The binder covers a surface where the N-terminal loop and strand of the target run alongside several helices. The patch mixes aromatic and small hydrophobic side chains with scattered charges. The target is an orphan protein from Gammaproteobacteria, possibly a single domain of it, and the binder is an antibody Fv.

Target sequence: MTNENKVIYSMTWFQPEEWQKLKETVDDPTSLDDSYENWKKGAEQAIRDFREKGQTVQKISVKIDKLLAWCNTQGLKPDAKARAQYAAYLAQQKASK

Starting design: VH: QVQLVQSGAEVKKPGSSVKVSCKASGGSFSFNAFSWVRQAPGQGLEWMGWIIPLFGTTNYAQKFQGRVIITADESSNTAYMELNSLKSEDTAVYYCAKGKLKLLKYDIVDPEQPFDIWGQGTMVTVSS VL: DIVLTQTPLSLPVSLGDQASISCRSSQSLLHSNGENYLHWYLQKPGQSPKLLIYKASNRASGVPDRFSGSGSGTDFTLKISRVEAEDLGVYFCSQSLNLDLITFGAGTKLELK

This is the structural model for those sequences.
């Protein structure tokens, strides 16, 4: 079967135990939902919206301590752009294994 | 601000290959989608494929699948397009073009942005 | 495949005229996010294409306000309120809704009568 050229989007995914640390340590805390439950509900709706257009969003689990360490080695502030870069880095590591 | 500078014109024989380079300057390399678009003399624009260096992913137009290879070298901020098994109908100007990736809510990266910057074009002539 | 049909293919004008170029899509370009993934480019003679309008109606940086885009779904229009000499060239519409195959219209040549 021909391999369809599907674009797979990635997003950072947080477990509930990471949420408080995320809010306390990221550079852009005002861009975050006010609760984990609101964040998760919105994030899951975004995934459904993409799926309705035939597009897949891959959840990439992010640990805040590892994100911060990685940002430090890259000279980056832990904002939305850096989180997306880190998720892409993690996704590429999984694909190569 | 951002500029795309392509390699020089090439004259090729049928059955050979060409590899065109596209060096980006003045901005983030990885947060872009780089496309290759060609234009035969007197004709319109034809998209060949793209690469997103951030994800290391490529997408090729079906017409070119199996003949085109698009790559990126982040250390040199350069994208490449290689077209194999050249025919006379491949004679065209080859453009690289880029669109910024859009960062959406929930850290989703959306590659569906228009081509805001184009290279100067590289003429590839395929003749005996 | 999403086919884009531009009309007219050639548009002769006098300087100072209004000009209107149509792009019709074989499929809706309206994304669930409310945006239309239809873009307009101008290719002046001997030059690379340059972005004029993105997502149907947004002017790119540095594009004069005499250019405006409108439309939604399958029908889109580019208007130039007063044509200037620097506006001559070929106008292409393009869609980026289908990332498997980005497509262009055949072009509309804006030229002097």
């Amino acid at each position: 079967m021909t391999n369809e050229n599907k674009v797979i989007y990635s997003m950072t995914w947080f477990q509930p135990e990471e949420w408080q640390k995320l809010k306390e340590t990221v550079d852009d805390p005002t861009s975050l939902d006010d609760s984990y439950e609101n964040w998760k509900k919105g994030a899951e709706q975004a995934i459904r919206d993409f799926r309705e257009k035939g597009q897949t969003v891959q959840k990439i689990s992010v640990k805040i301590d590892k994100l911060l360490a990685w940002c430090n080695t890259q000279g980056l502030k832990p904002d939305a752009k850096a989180r997306a870069q880190y998720a892409a880095y993690l996704a590429q590591q999984k694909a190569s294994k | 601000q951002v500029q795309l500078v392509q390699s020089g014109a090439e004259v090729k024989k049928p059955g050979s290959s060409v590899k065109v380079s596209c060096k980006a300057s003045g901005g983030s390399f990885s947060f872009n989608a780089f496309s290759w678009v060609r234009q035969a003399p007197g004709q319109g624009l034809e998209w060949m494929g793209w690469i997103i260096p951030l994800f290391g992913t490529t997408n090729y137009a079906q017409k070119f699948q199996g003949r085109v290879i698009i790559t990126a070298d982040e250390s040199s901020n350069t994208a490449y397009m290689e077209l194999n098994s050249l025919k006379s109908e491949d004679t065209a100007v080859y453009y690289c073009a880029k669109g910024k990736l859009k960062l959406l809510k929930y850290d989703i990266v959306d590659p569906e942005q228009p081509f805001d910057i184009w290279g100067q074009g590289t003429m590839v002539t395929v003749s005996s | 495949d999403i086919v884009l049909t531009q009309t007219p293919l050639s548009l002769p004008v006098s300087l100072g005229d209004q000009a209107s170029i149509s792009c019709r899509s074989s499929q809706s370009l309206l994304h669930s996010n409310g945006e239309n993934y239809l873009h307009w480019y101008l290719q002046k003679p001997g030059q690379s294409p340059k972005l004029l309008i993105y997502k149907a109606s947004n002017r790119a940086s540095g594009v004069p306000d005499r250019f405006s885009g409108s439309g939604s779904g399958t029908d889109f229009t580019l208007k130039i309120s007063r044509v200037e000499a620097e506006d001559l060239g070929v106008y292409f519409c393009s869609q980026s809704l289908n990332l498997d195959l980005i497509t262009f219209g055949a072009g509309t040549k804006l030229e002097l009568k």

Numbering runs sequentially along each chain and follows no antibody scheme. At the start, CDR-H3 reaches across the target's strand and helices, CDR-H1 and CDR-H2 meet the helix around target Q85, CDR-H2 also meets the N-terminal loop, and CDR-L1 rests against target K53. All structures and binding changes here are computed, and none is confirmed by measurement.

## Trial 1: light-chain D100N

Light-chain D100, in CDR-L3, only brushes target N5 and K6. If you make D100N in this binder, predicted binding to the target stays about level.

The asparagine grazes target N5 and Q55. The aspartate is hardly engaged in this design, which probably explains why removing its charge costs little. The starting design is kept.

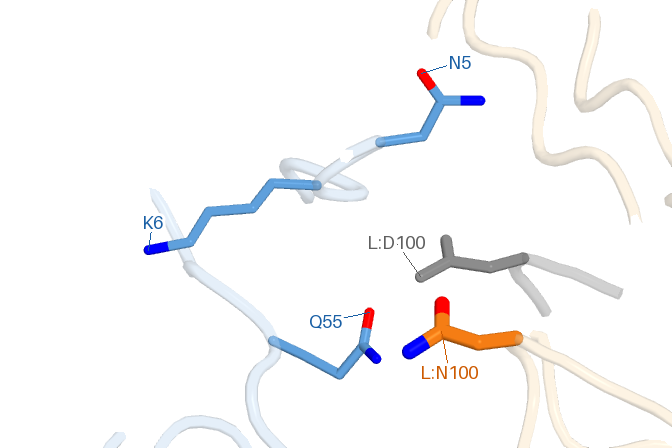
Light-chain D100N beside target N5, K6 and Q55, with the old side chain in gray, the new one in orange and target residues in blue. In every panel, a dashed line is a polar contact in that particular model; a bond that most other predictions lack is treated as absent in the text.

## Trial 2: heavy-chain Y106H

Heavy-chain Y106, in CDR-H3, lies against target M11, W39, G42, A43 and A46. With Y106H in place, the binder is predicted to bind the target much as before.

Histidine keeps the packing against target M11, W39, G42 and A43, gives up A46, and adds a hydrogen bond to the backbone of A43. A smaller flat ring seems to serve here, with the polar contact perhaps offsetting the lost surface. The edit is not carried forward.

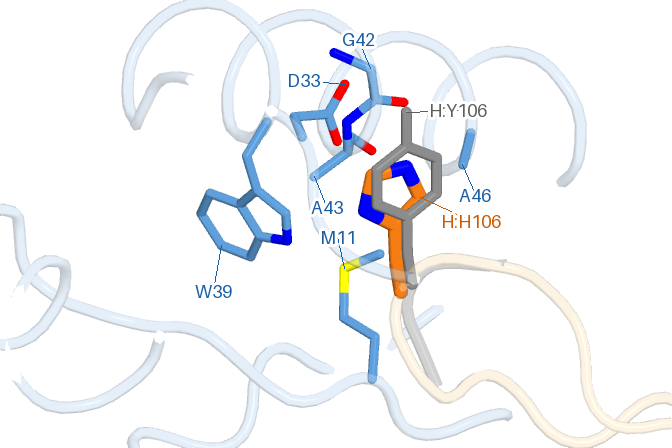
Heavy-chain Y106H among target M11, W39, G42, A43 and A46.

## Trial 3: heavy-chain Y106M

The same tyrosine, seated between target M11 and the helix from W39 to A46, becomes methionine. Y106M yields a binder that is predicted to grip the target far less firmly than the best design so far.

The variant cannot be placed reliably on the target, so its contacts are unknown. Since histidine is tolerated, the likely requirement is a rigid, flat ring that can lie over the glycine and alanines of the target helix, which a flexible side chain does not supply. The tyrosine stays.

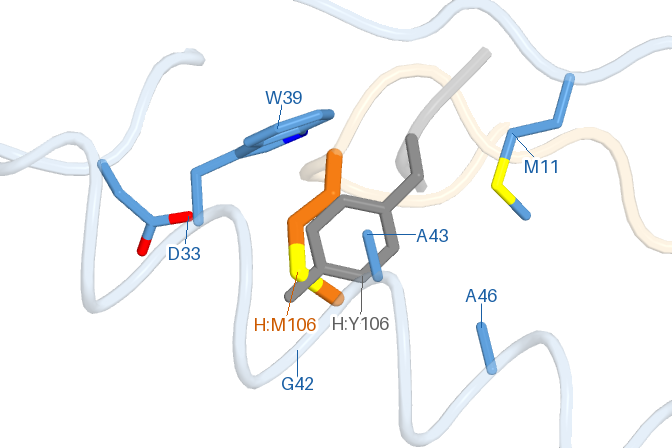
Heavy-chain Y106M with target M11, W39, G42, A43 and A46.

## Trial 4: light-chain S32T

Light-chain S32, in CDR-L1, rests against target K53. If you make S32T, modelled binding is essentially unchanged.

Threonine meets the same lysine, while heavy-chain I108 and D110 pick up packing against target Y9. The extra methyl group appears to be accommodated, but the added contacts bring no clear benefit. The starting design remains the best design so far.

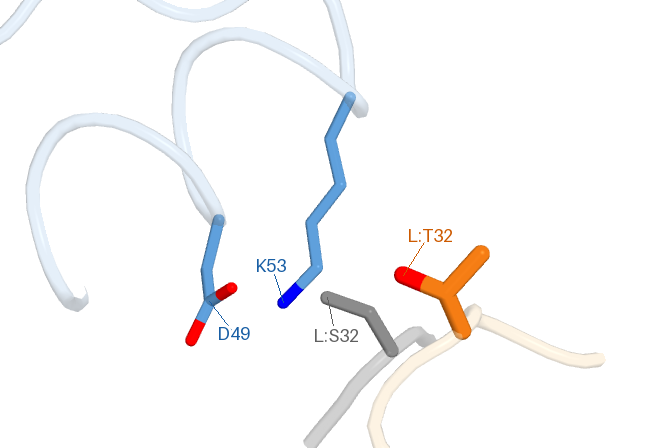
Light-chain S32T near target D49 and K53.

## Trial 5: heavy-chain V109I

Heavy-chain V109, in CDR-H3, has only glancing contact with target Y9, S10 and A84. Carrying V109I, the binder is expected to bind about as readily as before.

The longer side chain settles against target A84, as does heavy-chain D107. Hydrogen bonds also appear between the heavy-chain P53 backbone and target Q92, and between light-chain H31 and target K53. These gains do not explain the flat outcome, a reminder that more contacts need not mean a better design. The edit is dropped.

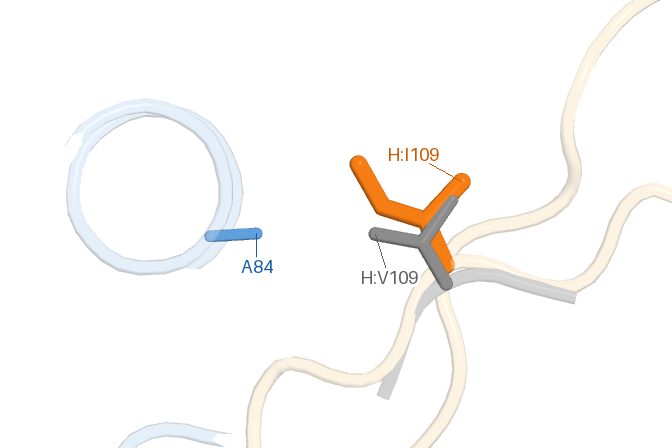
Heavy-chain V109I beside target A84.

## Trial 6: light-chain D100Y

Light-chain D100, at the fringe of target N5 and K6, is replaced by a large aromatic residue. D100Y yields a binder whose computed grip is about as firm as that of the best design so far.

The tyrosine only skims target V7 and G54. There seems to be room for a ring here but no pocket to reward it. The aspartate stays.

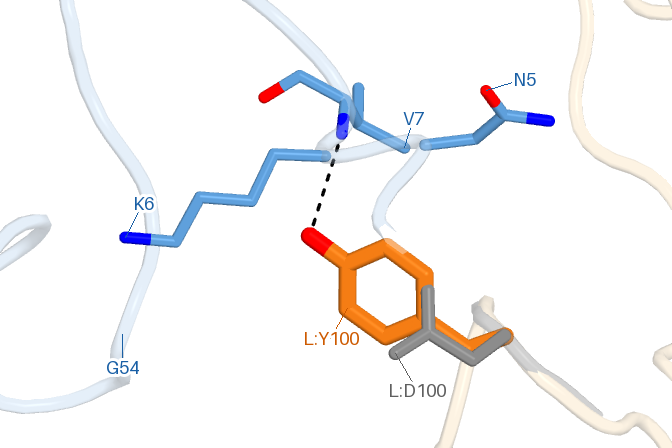
Light-chain D100Y with target N5, K6, V7 and G54.

## Trial 7: heavy-chain T58P/light-chain L99I

Heavy-chain T58, in CDR-H2, has no stable contact with the target, and light-chain L99, in CDR-L3, just reaches target Y9. If you make T58P/L99I, predicted binding goes up.

The proline sits lightly against target N5, K6 and V7, and the isoleucine against target Y9 and Q55. Elsewhere, heavy-chain D110 gains packing against target F50, and heavy-chain N59 loses its packing against target N5. Proline may stiffen CDR-H2, and the branched isoleucine may adjust how neighbouring loops sit, but neither edit is tested alone, so neither can take the credit. Both are carried forward.

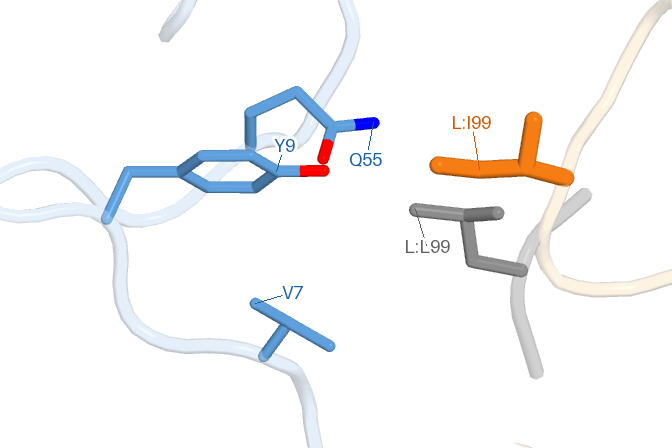
Light-chain L99I near target V7, Y9 and Q55.

## Trial 8: heavy-chain T57I

Heavy-chain T57, next to the new proline in CDR-H2, makes light contact with target K6, V7 and I8. With T57I, the binder is predicted to bind the target far less readily.

Isoleucine grazes only target V7, although heavy-chain Y106 recovers packing against target A46. These small shifts do not account for so large a loss. One possibility is that the threonine hydroxyl suits the polar backbone of the target loop, where a bulkier hydrocarbon cannot hydrogen-bond. The threonine is kept.

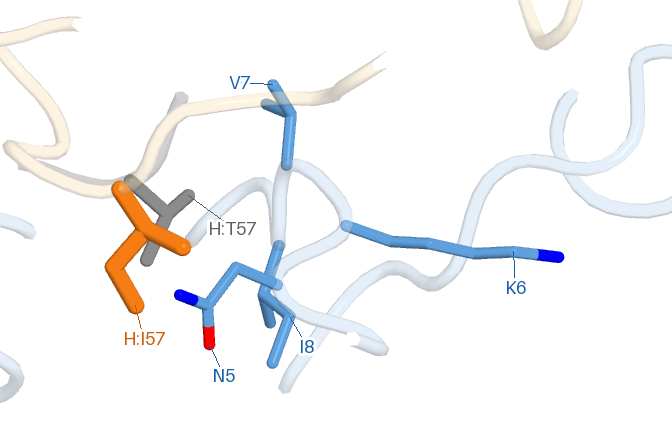
Heavy-chain T57I alongside target N5, K6, V7 and I8.

## Trial 9: heavy-chain K105Y/D107Y

In CDR-H3, heavy-chain K105 forms a salt bridge with target D33. Heavy-chain D107 forms one with target R83 and lies against target T12, A80 and R83. K105Y/D107Y yields a binder with a far weaker predicted grip than the best design so far.

No dependable bound arrangement emerges for this variant. Tyrosine can reproduce neither salt bridge, and the added bulk may crowd the loop, though the share of each edit is unknown. Both edits are discarded.

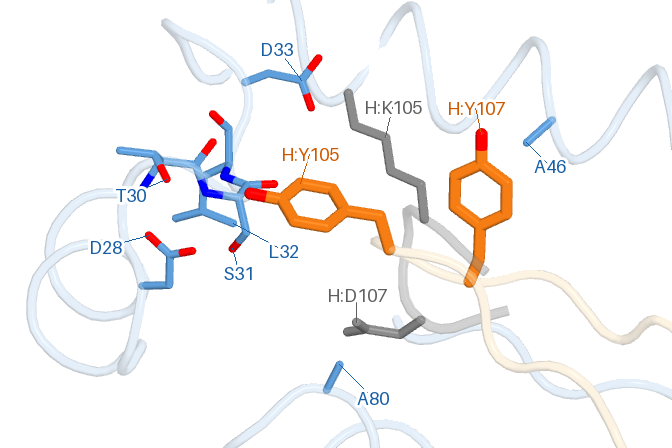
Heavy-chain K105Y/D107Y laid onto the earlier design's pose, with target D28, T30, S31, L32, D33, A46 and A80.

## Trial 10: heavy-chain F55Y

Heavy-chain F55, in CDR-H2, presses against target V7, Y9 and A88. If you make F55Y, computed binding to the target rises.

The tyrosine lies against target Y9, S10 and A88. CDR-H3 gains packing too, with heavy-chain Y106 meeting target A46, heavy-chain D107 meeting target A84, and heavy-chain I108 meeting target V57. The ring probably preserves the hydrophobic fit between strand and helix while the hydroxyl suits the more polar surroundings of target S10. F55Y joins T58P/L99I in the best design so far.

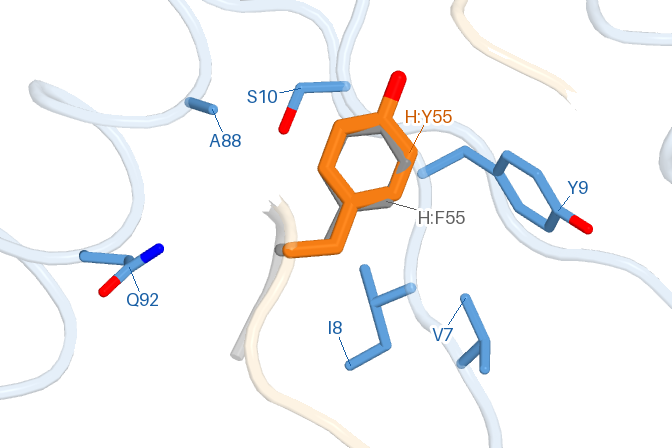
Heavy-chain F55Y among target V7, Y9, S10, A88 and Q92.

## Trial 11: heavy-chain S30I

Heavy-chain S30, in CDR-H1, makes no lasting contact with the target. With S30I added, the binder is predicted to bind more readily.

Isoleucine reaches target Q85 and rests against it, with no contact changes elsewhere. The likely reason is that a larger nonpolar side chain spans a gap that serine leaves open, extending the interface along this helix. The edit is carried forward.

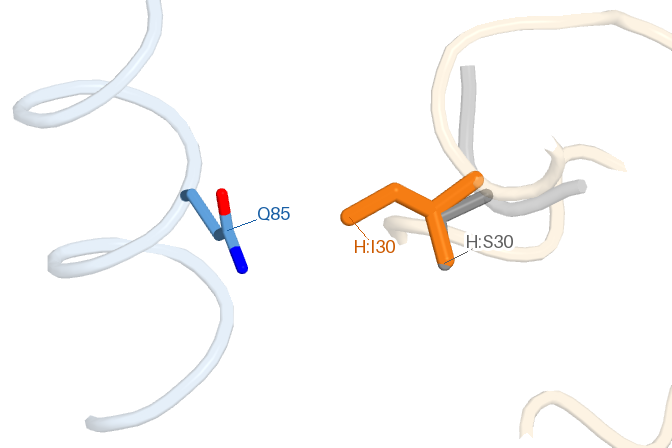
Heavy-chain S30I beside target Q85.

## Trial 12: heavy-chain G56N

Heavy-chain G56, in CDR-H2, is in faint contact with target Q92. G56N yields a binder expected to grip the target about as firmly as the best design so far.

Asparagine engages target Q92 just as faintly. Heavy-chain Q65 gains a hydrogen bond to target N5, while light-chain D100 loses its packing against target K6. The new side chain seems to find little to do, and the distant changes may cancel. The glycine stays.

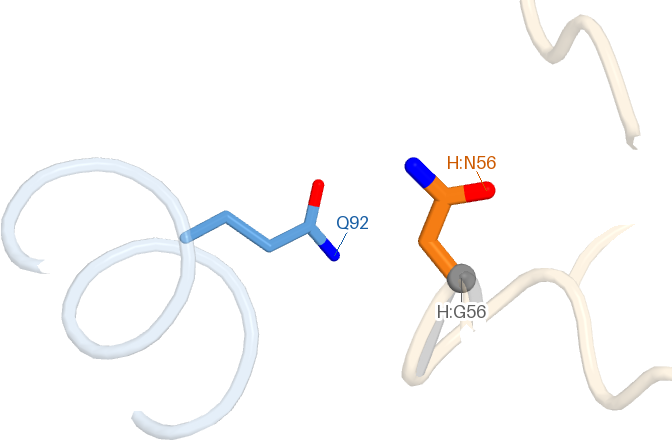
Heavy-chain G56N near target Q92.

## Trial 13: heavy-chain F31Y/light-chain D100Q

Heavy-chain F31, in CDR-H1, leans on target K81. In the best design so far, light-chain D100 lies against target K6 and forms a salt bridge with it. If you make F31Y/D100Q, predicted binding goes down.

The tyrosine keeps target K81 and adds a hydrogen bond to target Q85. The glutamine loses the salt bridge and only brushes target K6, K53, G54 and Q55. Heavy-chain I108 gains packing against target Y9, and heavy-chain D110 loses it against target F50. The missing charge pair is a plausible cause, but this trial cannot separate the edits. Neither is kept.

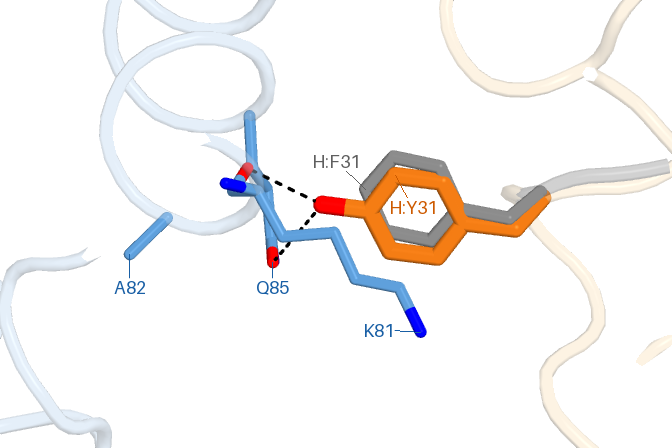
Heavy-chain F31Y with target K81, A82 and Q85.

## Trial 14: light-chain D100I

Light-chain D100, paired with target K6, is now changed alone. Carrying D100I, the binder is computed to bind the target less readily.

Isoleucine finds no consistent contact with the target, although heavy-chain I108 again gains target Y9. The loss probably reflects the broken salt bridge. That reading also fits D100N and D100Y, which are neutral in the starting design, where the aspartate has no such partner. The value of a residue can evidently shift as the design around it changes. The aspartate is kept.

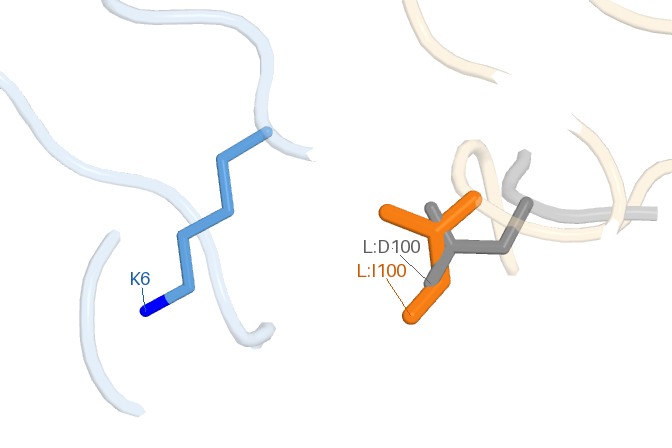
Light-chain D100I beside target K6.

## Trial 15: heavy-chain D107S

Heavy-chain D107 hydrogen-bonds to target T12, forms a salt bridge with target R83, and fits against target T12, R83 and A84. D107S yields a binder that is predicted to grip less firmly than the best design so far.

Serine still lies against target R83 and A84 but loses the salt bridge and its hold on T12. Heavy-chain I108 gains packing against target Y9 without making up the difference. The site appears to want a carboxylate, which is also consistent with the outcome of K105Y/D107Y. The edit is not kept.

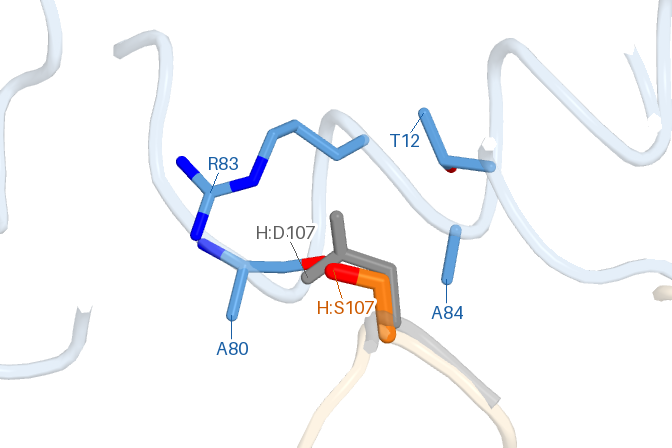
Heavy-chain D107S among target T12, A80, R83 and A84.

## The final design

The best design overall comes from trial 11 and carries heavy-chain S30I/F55Y/T58P with light-chain L99I. It is predicted to bind far better than the starting design, and its interface is modelled with confidence.

Final design: VH: QVQLVQSGAEVKKPGSSVKVSCKASGGSFIFNAFSWVRQAPGQGLEWMGWIIPLYGTPNYAQKFQGRVIITADESSNTAYMELNSLKSEDTAVYYCAKGKLKLLKYDIVDPEQPFDIWGQGTMVTVSS VL: DIVLTQTPLSLPVSLGDQASISCRSSQSLLHSNGENYLHWYLQKPGQSPKLLIYKASNRASGVPDRFSGSGSGTDFTLKISRVEAEDLGVYFCSQSLNIDLITFGAGTKLELK

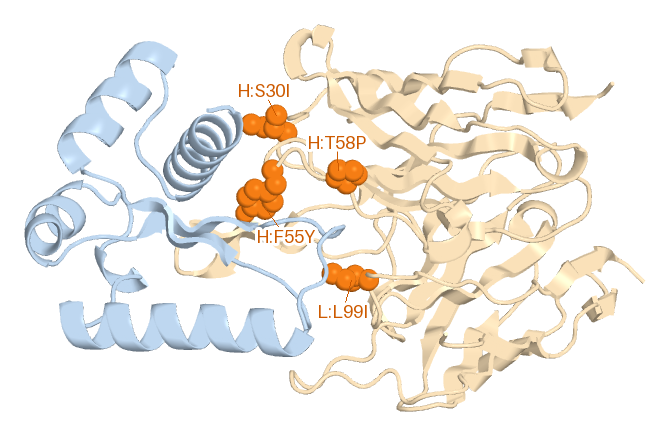
The whole final complex, with the target in pale blue, the binder in pale orange and the side chains that differ from the start as orange spheres.

## What this target wants

The predictions favor a CDR-H3 that combines shape with charge. Heavy-chain position 106 needs a flat ring, tyrosine or histidine, against target M11, W39, G42 and A43, and heavy-chain position 107 does best as aspartate facing target T12 and R83. Heavy-chain K105 pairs with target D33, though it is never tested alone. Heavy-chain L103, L104 and I108, also untested individually, supply the surrounding hydrophobic packing.

Around that core, the predictions favor tyrosine at heavy-chain 55, between the target's strand and A88, and isoleucine at heavy-chain 30, against target Q85. Heavy-chain P58 and light-chain I99 are supported only as a pair. Along the target's N-terminal loop, polar partners are preferred: in the final model, heavy-chain T57 hydrogen-bonds to the backbone of target I8, and light-chain D100 pairs with target K6.

The predictions argue against methionine at heavy-chain 106, isoleucine at heavy-chain 57, and neutral replacements for an aspartate that holds a salt bridge. Slightly larger side chains at light-chain 32 or heavy-chain 56 and 109 are tolerated but bring no expected gain in binding.